# Side-chain mutations in a minibinder against a PsbP domain protein

The target was a PsbP C-terminal domain-containing protein from flowering plants (Mesangiospermae), possibly a single domain of it.

Target sequence: MLLAAGAAVFLSWPNLAANAAEAKKGFLPVTDKKDGYSFLYPFGWQEVVVQGQDKVYKDVIEPLESVSVNTIPTSKQDIRELGPPDQVAEALIRKVLAAPTQKAKLIEAKENDVDGRTYYTFEFTAQAPNFTRHALGAIAIANGKFYTLTTGANERRWEKIKDRLHTVVDSFKIEARV

Starting minibinder, 86 residues: SLEDVKLYLGHLKKLVKKFKKEGMTEEYEKHKKLYEEFEAAVEKAEEEEASEEELAELQDEIRKIIIRARLILLIDGVFDDKDVRN

The predicted pose of the binder on its target:
Amino acid sequence: MLLAAGAAVFLSWPNLAANAAEAKKGFLPVTDKKDGYSFLYPFGWQEVVVQGQDKVYKDVIEPLESVSVNTIPTSKQDIRELGPPDQVAEALIRKVLAAPTQKAKLIEAKENDVDGRTYYTFEFTAQAPNFTRHALGAIAIANGKFYTLTTGANERRWEKIKDRLHTVVDSFKIEARV
Amino acid sequence: SLEDVKLYLGHLKKLVKKFKKEGMTEEYEKHKKLYEEFEAAVEKAEEEEASEEELAELQDEIRKIIIRARLILLIDGVFDDKDVRN
Repeated sequence: MLLAAGAAVFLSWPNLAANAAEAKKGFLPVTDKKDGYSFLYPFGWQEVVVQGQDKVYKDVIEPLESVSVNTIPTSKQDIRELGPPDQVAEALIRKVLAAPTQKAKLIEAKENDVDGRTYYTFEFTAQAPNFTRHALGAIAIANGKFYTLTTGANERRWEKIKDRLHTVVDSFKIEARV
Repeated sequence: SLEDVKLYLGHLKKLVKKFKKEGMTEEYEKHKKLYEEFEAAVEKAEEEEASEEELAELQDEIRKIIIRARLILLIDGVFDDKDVRN
């Protein structure tokens, strides 16, 4: 019975494996039911209201350490309709995500299939005259929307915080609205 | 710096004009209002000699709006049937 109880202890934690990202130590979940997405953000980051952004959480000390979500209406059904991951990421970082004073460089882009939905994730730097931002992005199309999540840090802090930022990106999940 | 903030403001102005040129009325009106609010904020920051930290925050706010405007234009311009009609 105790060996069965040991197996039952694992089974008595229902959804433990399914909730690992949502229960990860040092992170808090956020769910936006209206727009149909969720993600984890590091404990200690604060929600800030930024016009034109759907959701923003920001570190109180490091100004470049933040996560932002945008949603844009689209008639496309799947991110793959825009092209392969490296081409789509290159266009986004160069034409959209790099600030007017910054020079963007793509490091890596990947395609991931999670629960039947395709996500593109990518890593890039945006070099300004006085600093370099090191960033990650995730994009997908669902619910009649193009979703973007971006997060990043100053390059000087990247090695210290990169695992936390990857956790944010890897936790990004879009819920079916219909 | 104030020069960088004004540069970002100028980029936003160009994007507002682009929305009008493309006939994107809702996005034009929304971003025009945002531009006017930022224009006033930049003018106030200049008059009050805002700190470098205050200017960096204002610049970052404008940057985020520029990103959203560019996202809208990219999706409509690259993968929207309206772009094909032009």

The site on the target had a hydrophobic centre, including helical residues Leu92, Val96 and Leu97 and strand residues Ile72 and Phe146. Loops at Val50–Gln53 and Ala98–Gln102 offered hydrogen-bonding groups. The binder engaged the site mainly through its third helix, with its first helix against the loop bearing target Pro100.

All structures and binding effects described here were computed, not measured. Each design was made from the running best, initially the starting sequence, and compared with it.

## Arginine 70 to valine

With arginine 70 changed to valine, the running best was predicted to remain the better binder. In the binder's third helix, Arg70 had rested against target Val96 and hydrogen-bonded to the backbone of target Ala98. A valine side chain cannot make that bond, a plausible cause, although the variant could not be placed reliably on the target.

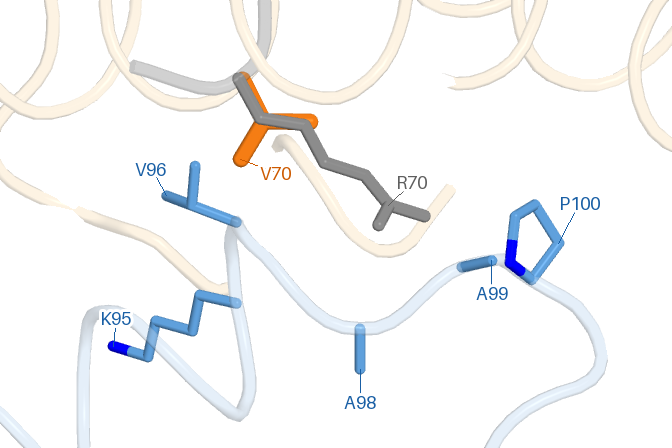
Arginine 70 to valine, overlaid on the earlier pose near target Val96 and Ala98, with the old side chain gray, the new one orange and target residues blue. Throughout, dashed lines are the polar contacts of just the one model drawn; the text follows the consensus of the predictions, so the two can differ.

## Isoleucine 66 to valine and phenylalanine 79 to lysine

Predicted binding went down with this pair. Binder Ile66 had touched target Pro100, while Phe79, in the loop after the third helix, had contacted target Lys76 and Leu82. Lysine may have been unwelcome beside another lysine, but no dependable arrangement emerged, and neither mutation was tested alone.

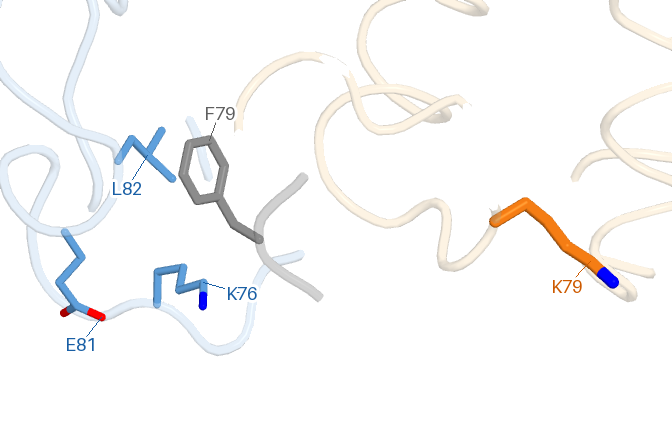
Phenylalanine 79 to lysine, overlaid on the earlier pose beside target Lys76, Glu81 and Leu82.

## Arginine 68 to leucine and leucine 71 to isoleucine

The modelled complex bearing both mutations was likely looser than that of the running best. Binder Arg68 had hydrogen-bonded to the backbone of target Gly52 and Thr71, and binder Leu71 had nestled among target Asn70, Ile72, Val96 and Thr148. The new geometry was uncertain. Either the missing hydrogen-bond donor or isoleucine's different branching could have been responsible.

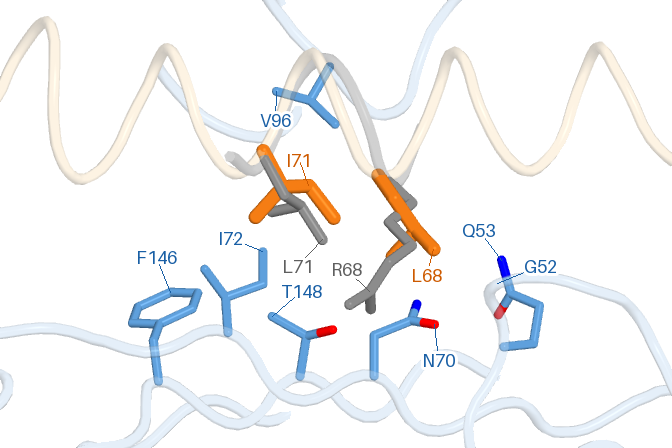
Arginine 68 to leucine and leucine 71 to isoleucine, with target Gly52, Ile72 and Val96.

## Leucine 34 to methionine and phenylalanine 79 to leucine

Together, these mutations seemed to help predicted binding greatly, and both were carried forward. In the binder's second helix, Met34 touched target Gln51 as leucine had. Binder Leu79 lay against target Lys95, giving up phenylalanine's contacts with target Lys76 and Leu82, and binder Leu71 gained target Phe146. The loop may have settled more favourably, but the gain could not be assigned to either mutation alone.

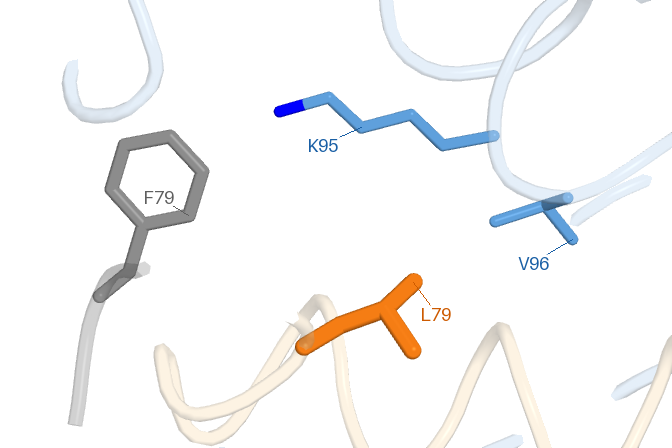
Phenylalanine 79 to leucine near target Lys95 and Val96, with the old binder overlaid on the new pose.

## Asparagine 86 to phenylalanine

Changing asparagine 86 to phenylalanine left the running best as the better predicted binder by far. The binder's last residue exchanged a hydrogen bond to the backbone of target Pro100 for nonpolar contact with that proline. Binder Tyr8 also lost its hydrogen bond and packing with target Thr101, and binder Arg63 left target Ala99. The bulky ring apparently disturbed the grip on this loop.

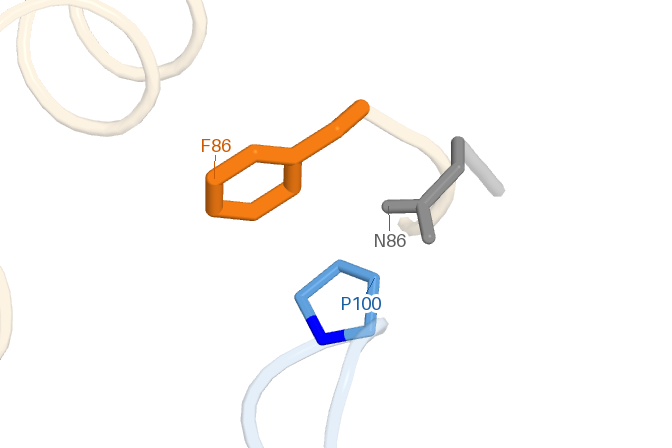
Asparagine 86 to phenylalanine beside target Pro100.

## Leucine 71 to proline

Computed binding fell sharply with leucine 71 changed to proline. Binder Leu71 had filled the space among target Ile72, Val96, Phe146 and Thr148, and the variant had no convincing bound position. Proline is shorter and lacks the backbone NH that a helix needs, so it probably compromised both the packing and the helix.

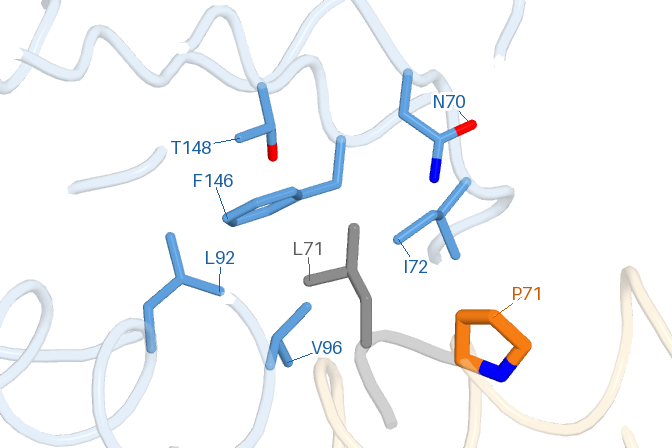
Leucine 71 to proline among target Ile72, Val96, Phe146 and Thr148.

## Arginine 68 to lysine

The complex with lysine at position 68 was predicted to be looser. Lysine kept the hydrogen bond to target Gly52 and added contact with target Asn70, but lost the bond to the backbone of target Thr71. Positive charge alone seemed insufficient, perhaps because arginine's broad guanidinium group can bridge separate acceptors more readily.

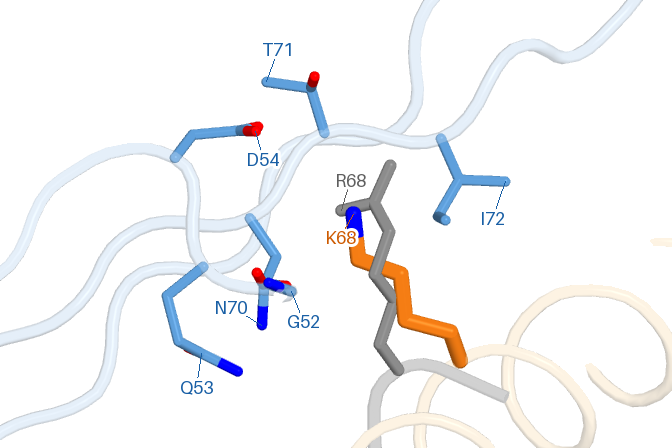
Arginine 68 to lysine with target Gly52, Asn70, Thr71 and Ile72.

## Isoleucine 75 to valine

Shortening isoleucine 75 to valine appeared to hurt modelled binding. This third-helix residue still reached target Phe146 and now also touched target Ile72, so the contacts did not explain the decline. Valine may simply have filled the hydrophobic space less completely.

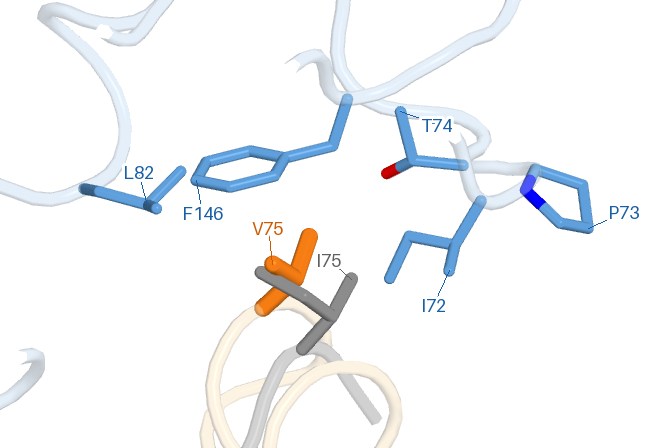
Isoleucine 75 to valine near target Ile72, Leu82 and Phe146.

## Isoleucine 67 to glutamate

Once isoleucine 67 became glutamate, the running best was expected to bind far better than the variant. Glutamate lay against target Val96 and Leu97 just as isoleucine had, which probably imposed the cost of removing water from a charged group. The salt bridge between binder Asp81 and target Lys95 also disappeared.

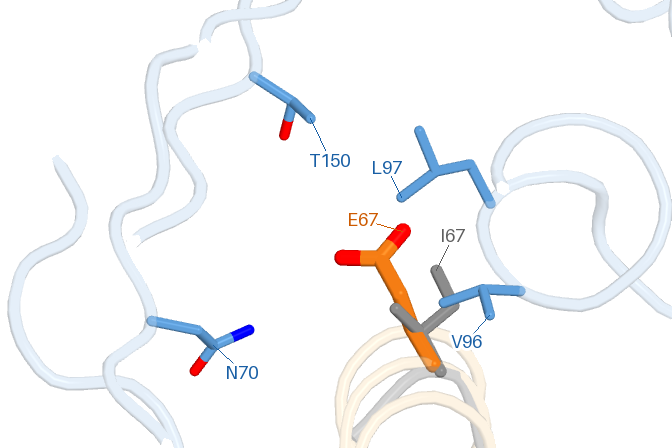
Isoleucine 67 to glutamate beside target Val96 and Leu97.

## Lysine 64 to alanine

Predicted binding rose substantially with lysine 64 changed to alanine, and this design became the running best. Binder Ala64 no longer reached target Val50 but kept the packing and backbone hydrogen bond with target Gln53. Binder Arg63 gained a hydrogen bond to the backbone of target Leu97, and binder Leu71 and Ile75 gained target Asn70 and Lys76, respectively. Binder Ile67, however, drew away from target Val96 and Leu97. A small, helix-favouring residue may have let the third helix seat better overall.

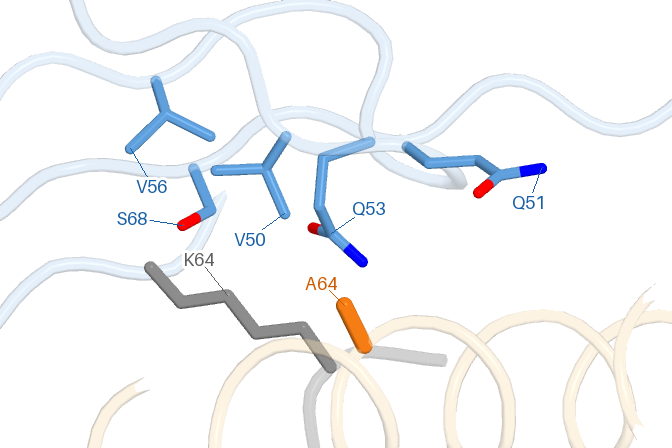
Lysine 64 to alanine with target Val50, Gln51 and Gln53.

## Isoleucine 67 to arginine and arginine 70 to proline

The computed complex carrying this pair was likely much looser. Binder Ile67 had only grazed the target, whereas binder Arg70 had held target Val96 and Ala98. No trustworthy placement was obtained. Proline within the helix and a charge near hydrophobic residues were both plausible causes.

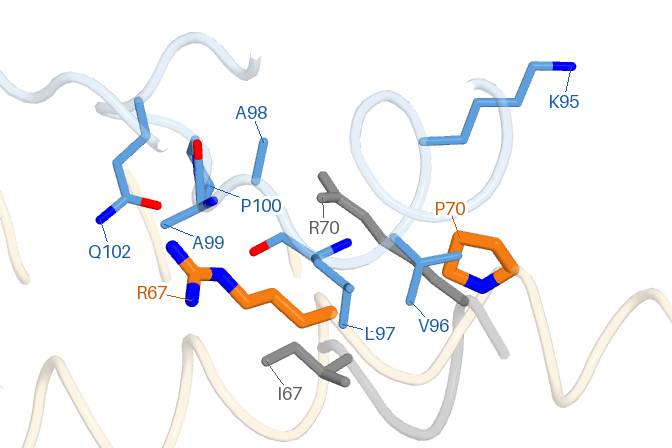
Isoleucine 67 to arginine and arginine 70 to proline, overlaid on the earlier pose near target Val96, Leu97 and Ala98.

## Arginine 68 to isoleucine

Changing arginine 68 to isoleucine seemed to harm predicted binding. Isoleucine touched target Asn70 and Ile72 but gave up the contact with target Gly52 and the hydrogen bond to target Thr71. Nearby, binder Leu71 lost target Asn70 and Thr148. As with lysine, the result suggested that arginine's reach and hydrogen bonding were hard to replace.

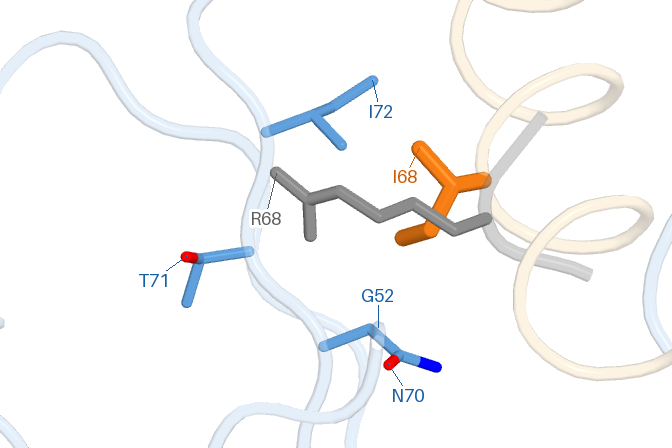
Arginine 68 to isoleucine beside target Gly52, Asn70, Thr71 and Ile72.

## Tyrosine 8 to phenylalanine and arginine 70 to tyrosine

Against this double mutant, the running best remained much the better binder in the predictions. In the binder's first helix, Tyr8 had covered target Ala99–Thr101 and hydrogen-bonded to Thr101. Phenylalanine lacks its hydroxyl, and replacing binder Arg70 put the bond to target Ala98 at risk too. The variant's position was unresolved, and the two effects could not be separated.

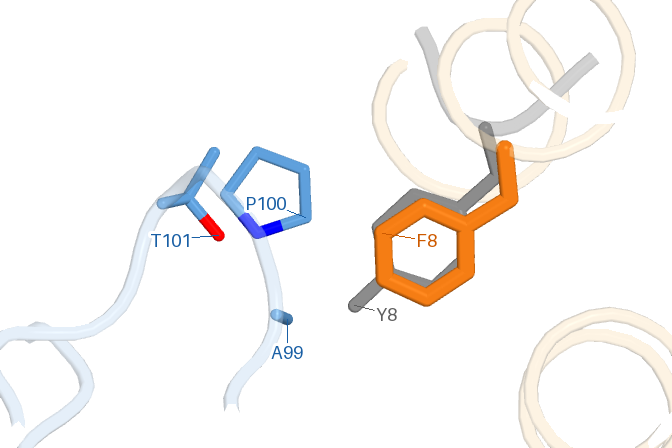
Tyrosine 8 to phenylalanine with target Ala99, Pro100 and Thr101.

## Leucine 74 to phenylalanine

Modelled binding went up with leucine 74 changed to phenylalanine, and the mutation was kept. The ring retained leucine's contacts with target Leu92 and Val96 and extended to target Ala91 and Phe146, probably filling the hydrophobic centre more fully. Binder Ile75 and Leu79 gained backbone hydrogen bonds with target Lys76 and Lys95, respectively, although binder Asp81 lost its salt bridge to that Lys95.

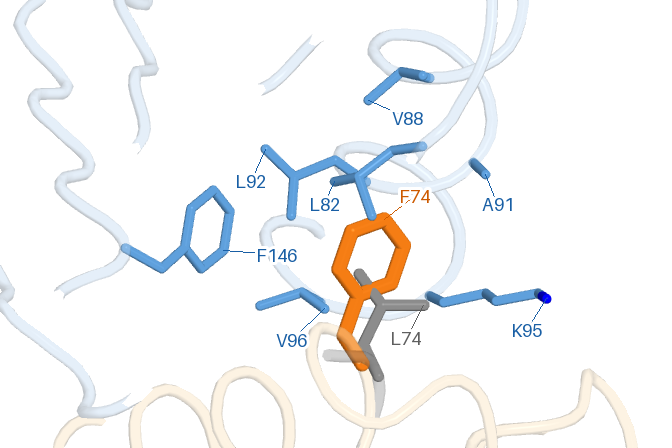
Leucine 74 to phenylalanine among target Ala91, Leu92, Val96 and Phe146.

## Arginine 63 to glutamate and arginine 70 to isoleucine

The complex with both arginines replaced was predicted to be far looser. Binder Arg63 had touched target Ala99, but glutamate found no lasting partner. Binder Ile70 kept contact with target Val96 without the hydrogen bond to target Ala98. Binder Leu7 and Tyr8 also slipped from target Pro100, and Tyr8 lost its bond to target Thr101, suggesting that the pair loosened this whole edge of the interface.

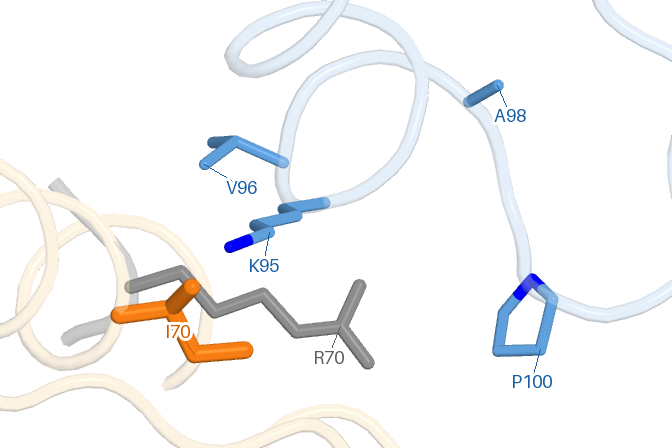
Arginine 70 to isoleucine near target Val96, Ala98 and Pro100.

## The final design and what the target favours

The best design overall combined leucine 34 to methionine, lysine 64 to alanine, leucine 74 to phenylalanine and phenylalanine 79 to leucine. It was predicted to bind far better than the start, with a confidently modelled interface.

Final sequence: SLEDVKLYLGHLKKLVKKFKKEGMTEEYEKHKKMYEEFEAAVEKAEEEEASEEELAELQDEIRAIIIRARLILFIDGVLDDKDVRN

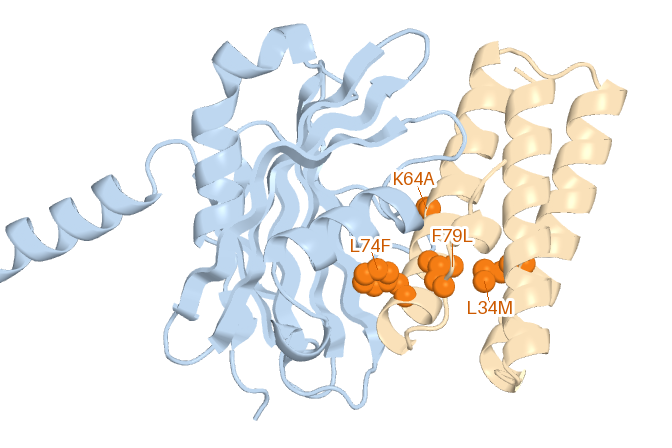
The final complex, with the target pale blue, the binder pale orange and side chains that differ from the start as orange spheres.

The predictions favoured an unbroken third helix presenting binder Leu71, Phe74 and Ile75 to the target's hydrophobic centre, with a small alanine at binder position 64. Binder Met34 and Leu79 were favoured as a pair. Around that core, the preferred side chains made hydrogen bonds, mostly to the target's backbone: binder Arg68 to target Thr71, binder Arg70 to target Ala98 and binder Asn86 to target Pro100. Binder Arg68 also formed a salt bridge with target Asp54 in the final model. Binder Tyr8 bonded to target Thr101, although it was never mutated alone.

The predictions disfavoured proline in the third helix, charge at binder position 67, a shorter side chain at 75, lysine at 68, and nonpolar replacements for the hydrogen-bonding residues at 68, 70 and 86.